A phenylalanine sits on a loop of the target, flanked by polar residues, at the site these designs address. The target is an abasic site processing protein from Endozoicomonas, or possibly one domain of it, and the binder is a helical miniprotein of 89 residues. Nobody has measured binding here: every structure and effect comes from a structure prediction model.

The target sequence is: MCGRYTLMTDQIDLGWLGMSQPVINIPSYNVAPGEQVLIIKNNEKGKPEALRVKWGLVPHWLQDFSRAQINARIETAADKPMFRDAIRKRRCLILADGWFDWQKTRGRSQPWYIRPKSSGVFAFAGVWESYPVDDQLSFESCAILTRPAISHITPLTERMPVVLPQKQAADWLGEDYEAVLMHQENPDQVISNLSFYKVGRTVNSVANKGADCVKKLVSTF

The starting binder is: SMNFEGDPNGEEKKRLNEMAHEMNQVVMKKHEKLLKRLKEEGDEEKLKKLKKAYRKSRRKLVDAFLDNDYKGMPDALADFDEDLAEIGQ

Modelled complex:
């Protein structure tokens, strides 16, 4: 499950998606569930657009919006009522430059910062929904897709977010999204070159949004 | 792990989700009870007032949910109870 990530780049170049203007972002080193997060989706004309949405997916049919979901398992999401319509019709990219995970050992939680070794902004695979509150008010929400962790990080965690290289990210937004699902089933065709290091407890509080969240612990790492 | 069990905010988030669920259930159940009664009585003026009160309560709960603001959820219930009392409780 991905429950914390970073997006520290303030002007994001998405020319490779056909977006001629940089996407403006307010940097955060500690993006948390329930916050408004930056996604890319295709609009009704099939063109990419940037949107800020609630991280916690609420399908349009869900009356109890407290049942929002922050993640969807890619292995089953296409079959689950909660996600299957969004998988088919409302895919998105959640932009990030790294994520956190807490390694559990006998009641302790050690935060780690994880990112592809090819540095910069990348995309998580996601889905989104528009929830009609009433006839004049709606809000948008998203969930991040997860998969089994690759062997490189399995000692730390069992799950990871679905990280998409640029071509798979473009396919995910478009009509070839099923090719992305097939790629993610094959461990040899997923992103496998990750960097990770221990960080301090600053990230534990969602109120801490600054660069100290990603500061490497220098001790017995 | 990549799940909430290792995240130190996991228990607070679970408690928050449970409180939000309870508030949503209370509002929905009170709305259903009064709606059924007013439909049987055929009181169109009170039905309009109930519809307006429910819409207002739902918007407040949504705002609290979007802002992660737990204080707003009890207030939304209290305001709804006041509206229901005025309608006919």
């Amino acid at each position: 499950m991905c429950g914390r990530y970073t997006l520290m780049t303030d002007q994001i170049d998405l020319g490779w998606l056909g977006m001629s203007q940089p996407v403006i972002n307010i940097p955060s080193y500690n993006v948390a569930p329930g916050e408004q997060v930056l996604i890319i989706k295709n609009n009704e004309k099939g063109k990419p657009e940037a949107l800020r949405v609630k991280w916690g997916l609420v399908p349009h049919w869900l009356q109890d919006f407290s049942r929002a979901q922050i993640n969807a398992r890619i292995e089953t999401a296409a079959d689950k009522p909660m996600f299957r319509d969004a998988i088919r019709k409302r895919r998105c990219l959640i932009l990030a430059d790294g994520w956190f995970d807490w390694q559990k050992t006998r009641g302790r939680s050690q935060p780690w910062y994880i990112r592809p070794k090819s540095s910069g902004v990348f995309a998580f695979a996601g889905v989104w929904e528009s929830y009609p509150v009433d006839d004049q008010l709606s809000f948008e929400s998203c969930a991040i897709l997860t998969r089994p962790a690759i062997s490189h990080i399995t000692p730390l965690t069992e799950r990871m977010p679905v990280v998409l290289p640029q071509k798979q990210a473009a396919d995910w937004l478009g009509e070839d999204y099923e090719a992305v699902l097939m790629h993610q089933e094959n461990p040899d065709q997923v992103i496998s070159n990750l960097s990770f290091y221990k960080v301090g407890r600053t990230v534990n509080s969602v109120a801490n949004k600054g660069a100290d969240c990603v500061k490497k612990l220098v001790s017995t790492f | 792990s990549m799940n909430f069990e290792g995240d130190p905010n996991g228990e607070e988030k679970k408690r928050l989700n449970e409180m939000a669920h309870e508030m949503n259930q209370v509002v929905m159940k009170k709305h259903e009870k009064l709606l059924k009664r007013l439909k049987e009585e055929g009181d169109e003026e009170k039905l309009k007032k109930l519809k307006k009160a429910y819409r207002k309560s739902r918007r407040k709960l949504v705002d609290a949910f979007l802002d992660n603001d737990y204080k707003g959820m009890p207030d939304a219930l209290a305001d709804f109870d006041e509206d229901l009392a005025e309608i006919g409780q």

Each design makes one mutation in the template, meaning the best binder so far.

After Tyr54His, at a position in the binder's second helix with no steady target contact, does the binder bind more or less avidly? Less avidly, the model suggests, so the template stays. The variant cannot be placed on the target with confidence, and the contacts do not explain why.

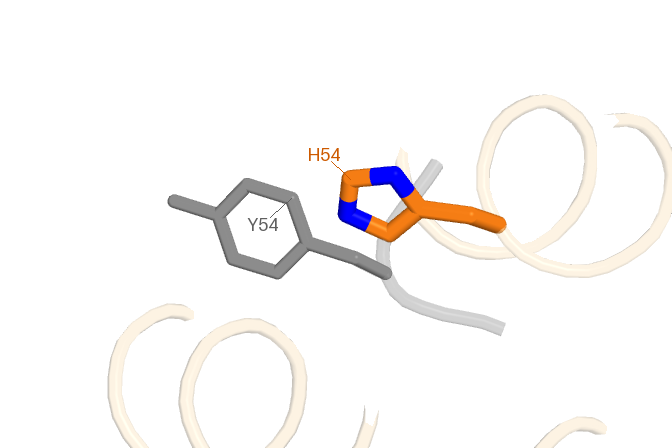
Tyr54His has no target residue near enough to draw; close-ups show the old side chain in gray, the new one in orange and target residues in blue. In every panel, a dashed line is a polar contact in that particular model; some don't hold up in repeat predictions, and the text doesn't count them.

The binder has its own Phe65, in the second helix, which packs against the target's Lys54, Val58, Phe65, Ala68 and Phe139 and hydrogen-bonds to Lys54 through its backbone. Does Phe65Asp leave binding better or worse than the template's? Far worse, by prediction, with no reliable pose. A short, charged side chain probably cannot replace a large ring in this mostly nonpolar pocket.

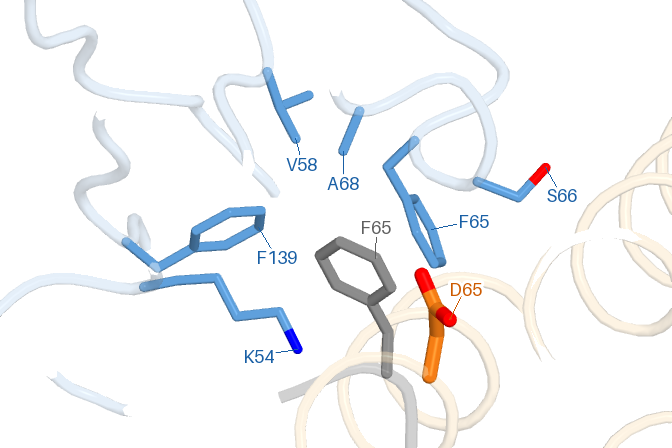
Phe65Asp is overlaid on the earlier pose, with the target's Lys54, Val58, Phe65, Ala68 and Phe139.

Does Asn24Thr, in the binder's first helix where the asparagine rests against the target's Phe65, enhance binding? No, it is predicted to reduce binding sharply, and the binder's position becomes uncertain. Threonine branches close to the backbone, which may suit the helix poorly and limit its reach toward the target.

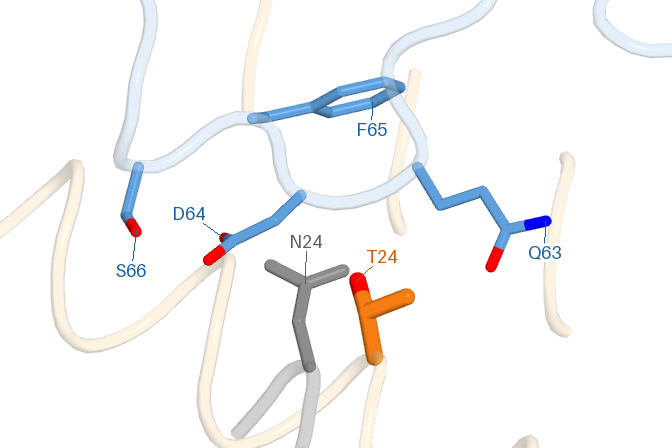
Asn24Thr is shown with the target's Gln63, Asp64, Phe65 and Ser66.

Asn9, in the binder's opening loop, hydrogen-bonds to the backbone of the target's Asn204. After Asn9Ser, does the binder bind more or less avidly? Less avidly, according to the model, which finds no dependable placement. Serine may be too short to make the same bond.

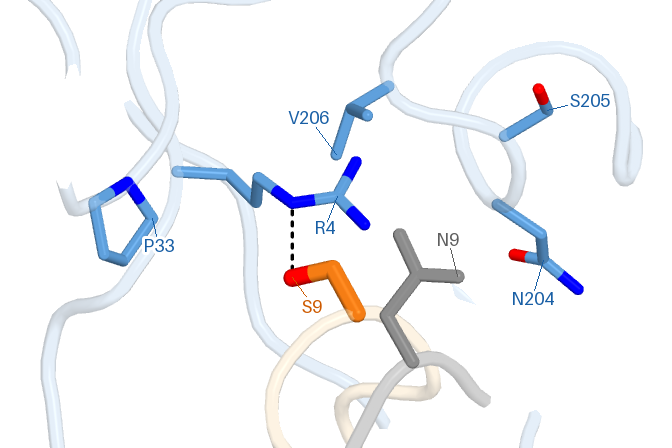
Asn9Ser is shown with the target's Arg4, Pro33, Asn204, Ser205 and Val206.

Can you tell me whether Asn9Tyr, replacing that same link to the target's Asn204 with an aromatic ring, leaves binding better or worse? Worse, as predicted, and the pose is again unresolved. Since both a smaller and a larger side chain lose ground, the length and geometry of asparagine's amide probably suit this template.

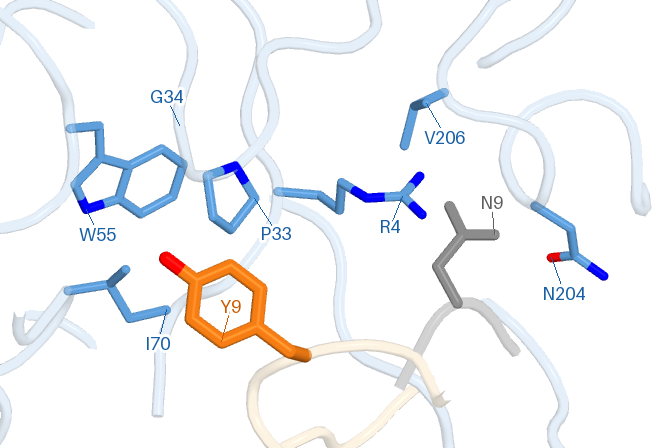
Asn9Tyr is overlaid on the earlier pose, with target residues including Arg4, Pro33, Trp55 and Asn204.

Val62, in the binder's second helix, packs against the target's Phe65, Val133 and Phe139. Does Val62Ala enhance binding? Yes, the predicted gain is large, and this design becomes the template. Alanine still touches the target's Phe65 and Val133, though not Phe139. The binder's Arg58 now packs against the target's Gln63, while its His21 loses a backbone hydrogen bond to the target's Ser66 and its Asn24 leaves the target's Phe65. The smaller side chain plausibly lets the helix seat more comfortably, and alanine also favors helices more than valine does.

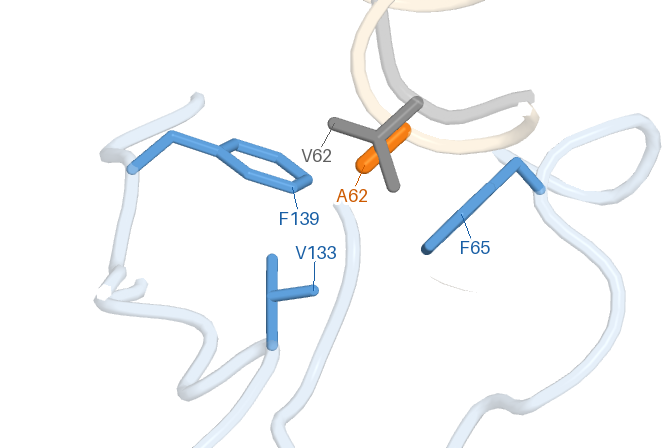
Val62Ala is shown with the target's Phe65, Val133 and Phe139.

After Arg55Gln, where the second-helix arginine forms salt bridges with the target's Asp134 and Asp135, does the binder bind more or less avidly? Apparently neither; predicted binding looks unchanged, and the template keeps arginine. Glutamine makes no lasting contact. Those salt bridges seem to add little, perhaps because water competes for the charges.

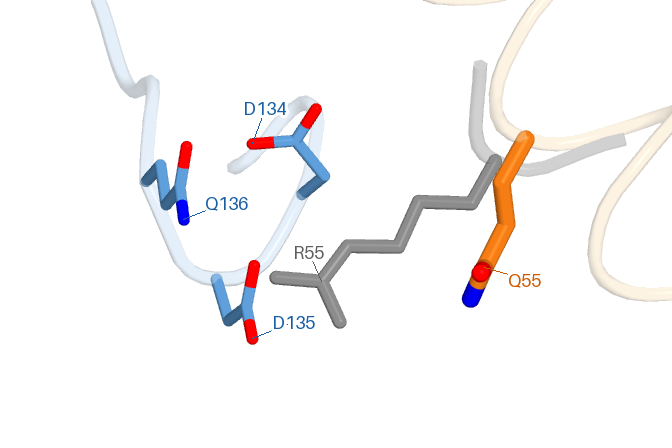
Arg55Gln is shown with the target's Asp134, Asp135 and Gln136.

The binder's Asn24 now lies against the target's Asp64. Does Asn24His leave binding better or worse than the template's? Better, the model predicts, and the mutation is carried forward. Histidine keeps the Asp64 contact, packs against the target's Phe65 and hydrogen-bonds to that residue's backbone. Its polar ring probably reaches across this loop in a way that threonine could not.

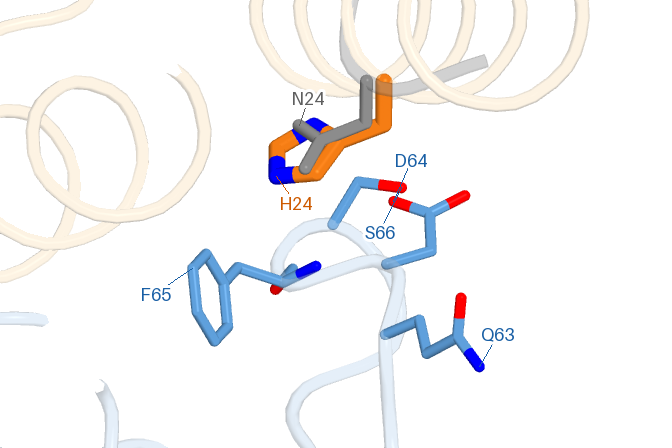
Asn24His is shown with the target's Gln63, Asp64, Phe65 and Ser66.

Does Pro8Asp, in the binder's opening loop where proline packs against the target's Trp102 and Asn204, enhance binding? Yes, it enhances predicted binding and joins the template. Aspartate forms a salt bridge with the target's Arg201, stays against Asn204 and makes a backbone-to-backbone hydrogen bond with it. Removing proline frees a backbone NH and loosens the loop, which may help alongside the new charge. Nearby, the binder's Met2 meets the target's Pro33, and its Glu5 gains a backbone hydrogen bond to the target's Arg4 but approaches the like-charged Asp101. The binder's Asp7 loses its salt bridge to Arg4.

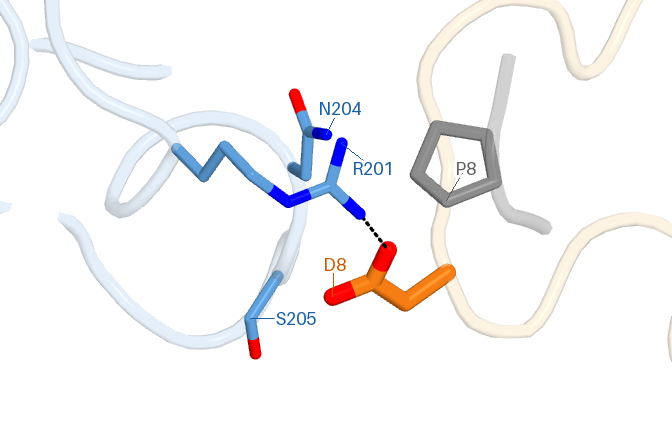
Pro8Asp is shown with the target's Arg201, Asn204 and Ser205, the old binder overlaid on the new pose.

Arg58, in the binder's second helix, packs against the target's Gln63 and Phe65 and hydrogen-bonds to Tyr131 and the Gln63 backbone. After Arg58Met, does the binder bind more or less avidly? Much less avidly, the model suggests, and no convincing pose emerges. Methionine offers length without a strongly polar tip, which may be a poor match for these polar target groups.

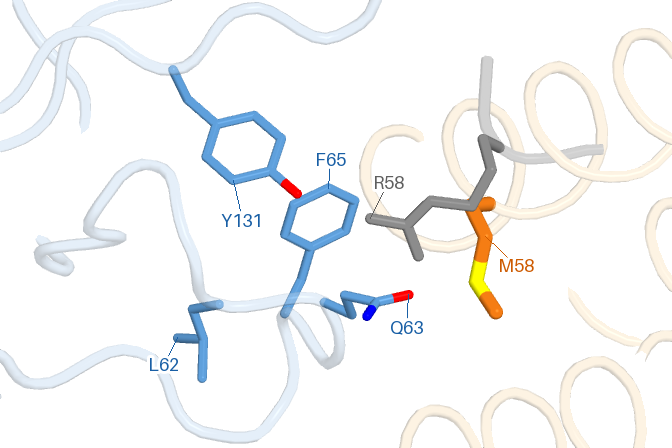
Arg58Met is overlaid on the earlier pose, with the target's Leu62, Gln63, Phe65 and Tyr131.

Can you tell me whether Asn3Gln, at a binder loop residue touching the target's Met1, leaves binding better or worse? Neither; computed binding is about equal, and asparagine stays. Glutamine touches the target's Ile70 instead, while the binder's Ser1 and Met2 lose contacts with the target's Gln69 and Pro33, respectively. This end of the chain seems able to trade contacts at little cost.

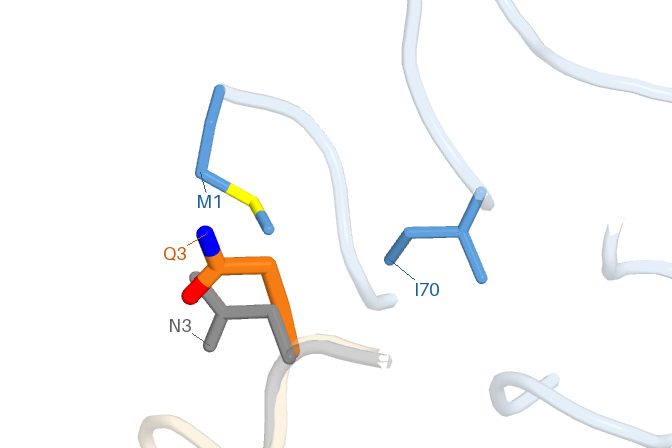
Asn3Gln is shown with the target's Met1 and Ile70.

Does Ala62Trp, where the binder's alanine sits against the target's Phe65 and Val133, enhance binding? No, predicted binding falls steeply. Tryptophan adds contacts with the target's Leu137 and Phe139, but the whole binder shifts. Its Phe4, Asn17 and His21 find new contacts, while its Glu5 and Asp8 lose their backbone hydrogen bonds to the target's Arg4 and Asn204. The bulky ring likely pries the binder out of its preferred seat.

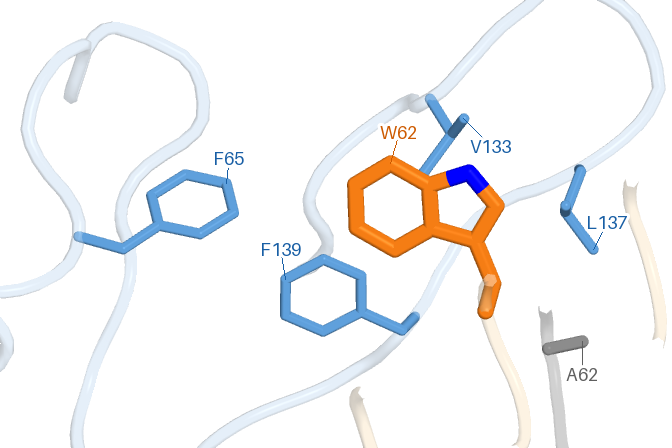
Ala62Trp is shown with the target's Phe65, Val133, Leu137 and Phe139, the old binder overlaid on the new pose.

In the present template, the binder's Tyr54 hydrogen-bonds to the target's Gln63. After Tyr54His in this setting, does the binder bind more or less avidly? More avidly, by prediction, and the template takes the mutation. Histidine has no steady target contact itself. The binder's His24 moves from the target's Phe65 to Gln63, giving up its hydrogen bond, its Gln25 loses one to the target's Asp64, and its Met2 reaches the target's Ala68. These exchanges do not clearly explain the gain. The same mutation hurt the starting binder, so its effect appears to depend on the surrounding sequence.

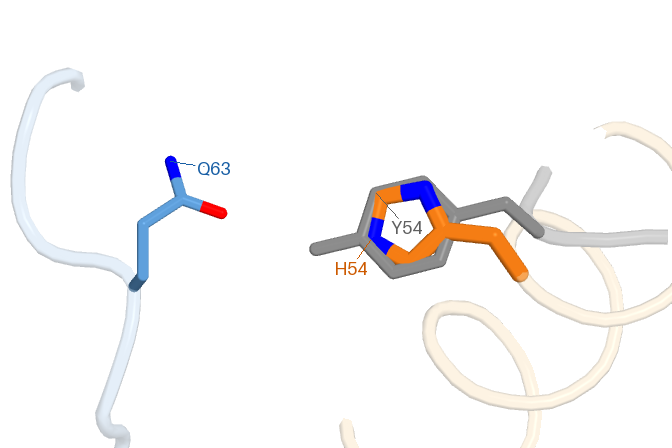
Tyr54His is shown with the target's Gln63.

The binder's Arg58 still hydrogen-bonds to the target's Tyr131 and Gln63 backbone and packs against Gln63 and Phe65. Does Arg58Glu leave binding better or worse than the template's? Neither; predicted binding looks about equal, and arginine is retained. Glutamate only grazes the target's Gln63 and Val133, so arginine's bonds appear dispensable here. Methionine's poor showing may reflect a preference for polarity, though it was tried in a different template.

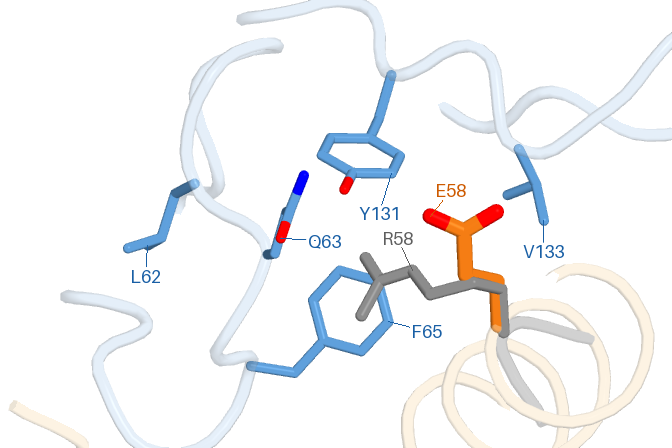
Arg58Glu is shown with the target's Leu62, Gln63, Phe65, Tyr131 and Val133.

Does Phe65Leu, at the binder ring lodged among the target's Lys54, Val58, Phe65, Ala68 and Phe139, enhance binding? No, it greatly reduces predicted binding and leaves the pose in doubt. Leucine is nonpolar, yet it fares badly as aspartate did, suggesting that the pocket needs the size and flat shape of an aromatic ring.

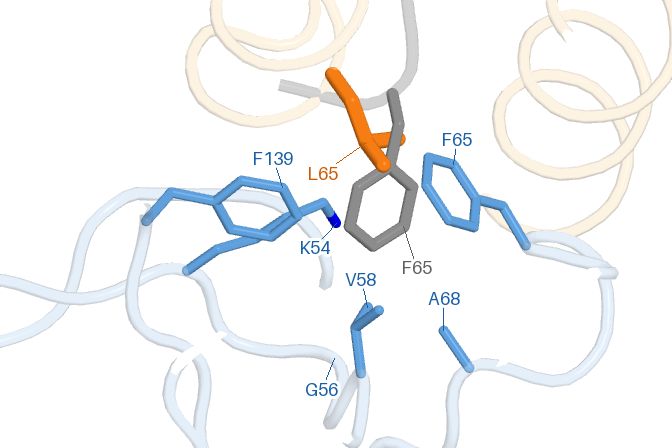
Phe65Leu is shown with the target's Lys54, Gly56, Val58, Phe65, Ala68 and Phe139.

Asn17, in the binder's first helix, rests on the target's Ser66 and hydrogen-bonds to its backbone. After Asn17Leu, does the binder bind more or less avidly? Apparently neither; modelled binding is unchanged, so the template stands. Leucine keeps the packing without the bond, which is probably minor. Elsewhere, the binder's Arg58 gains a hydrogen bond to the target's Gln63, and its Asn3 parts from the target's Ile70.

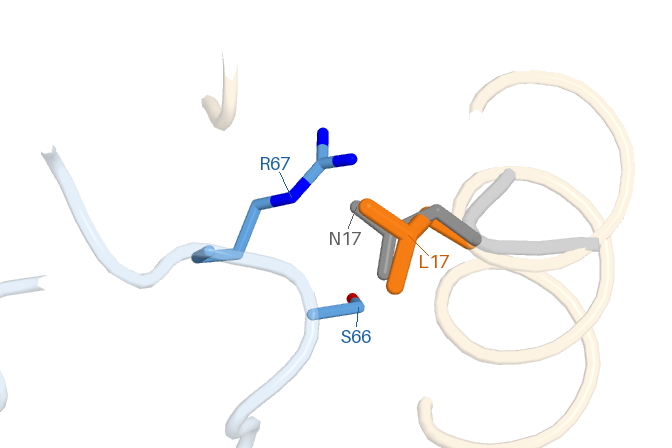
Asn17Leu is shown with the target's Ser66 and Arg67.

Can you tell me whether Ala62Arg, replacing the binder's methyl group beside the target's Phe65 and Val133, leaves binding better or worse? Far worse, the model predicts, and it cannot settle on a pose. Arginine probably crowds this nonpolar spot and brings an unwelcome charge, in keeping with alanine outdoing both valine and tryptophan.

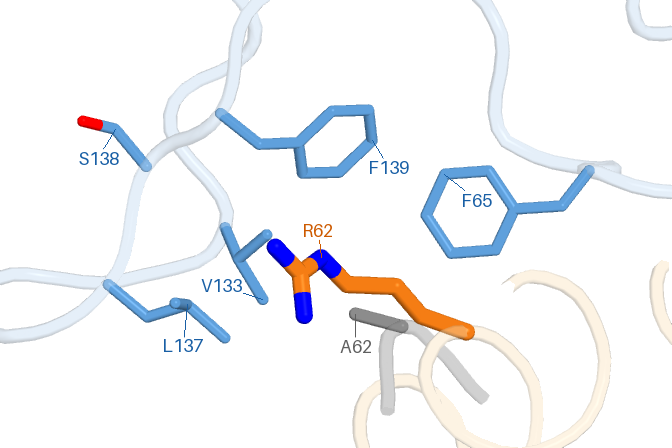
Ala62Arg is overlaid on the earlier pose, with the target's Phe65, Val133, Leu137, Ser138 and Phe139.

The best design carries Pro8Asp, Asn24His, Tyr54His and Val62Ala. It is predicted to bind far better than the starting binder, with a confidently modelled interface.

Its sequence is: SMNFEGDDNGEEKKRLNEMAHEMHQVVMKKHEKLLKRLKEEGDEEKLKKLKKAHRKSRRKLADAFLDNDYKGMPDALADFDEDLAEIGQ

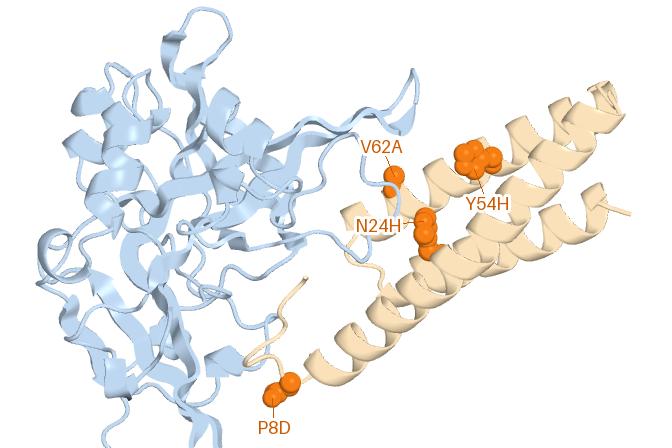
The final complex shows the target in pale blue and the binder in pale orange, with side chains that differ from the start as orange spheres.

What, then, does this target want from a binder? The predictions favor a second helix that covers the nonpolar patch around the target's Phe65, with phenylalanine at binder position 65 filling the pocket by the target's Val58 and Phe139, and a small alanine at 62 against the target's Phe65 and Val133. Around this core they favor histidine at binder position 24 beside the target's Gln63 and Asp64, aspartate at 8 by the target's Asn204, and a polar side chain at 58, where either charge serves. Histidine at 54 is favored only with the other retained mutations in place, while binder positions 3, 17 and 55 tolerate the changes tried.

The predictions argue against replacing the binder's Phe65 with aspartate or leucine, adding bulk at 62, or using methionine at 58, and, in the starting binder, against threonine at 24 or serine or tyrosine at 9. Overall, they appear to reward a close fit at the core more than additional contacts.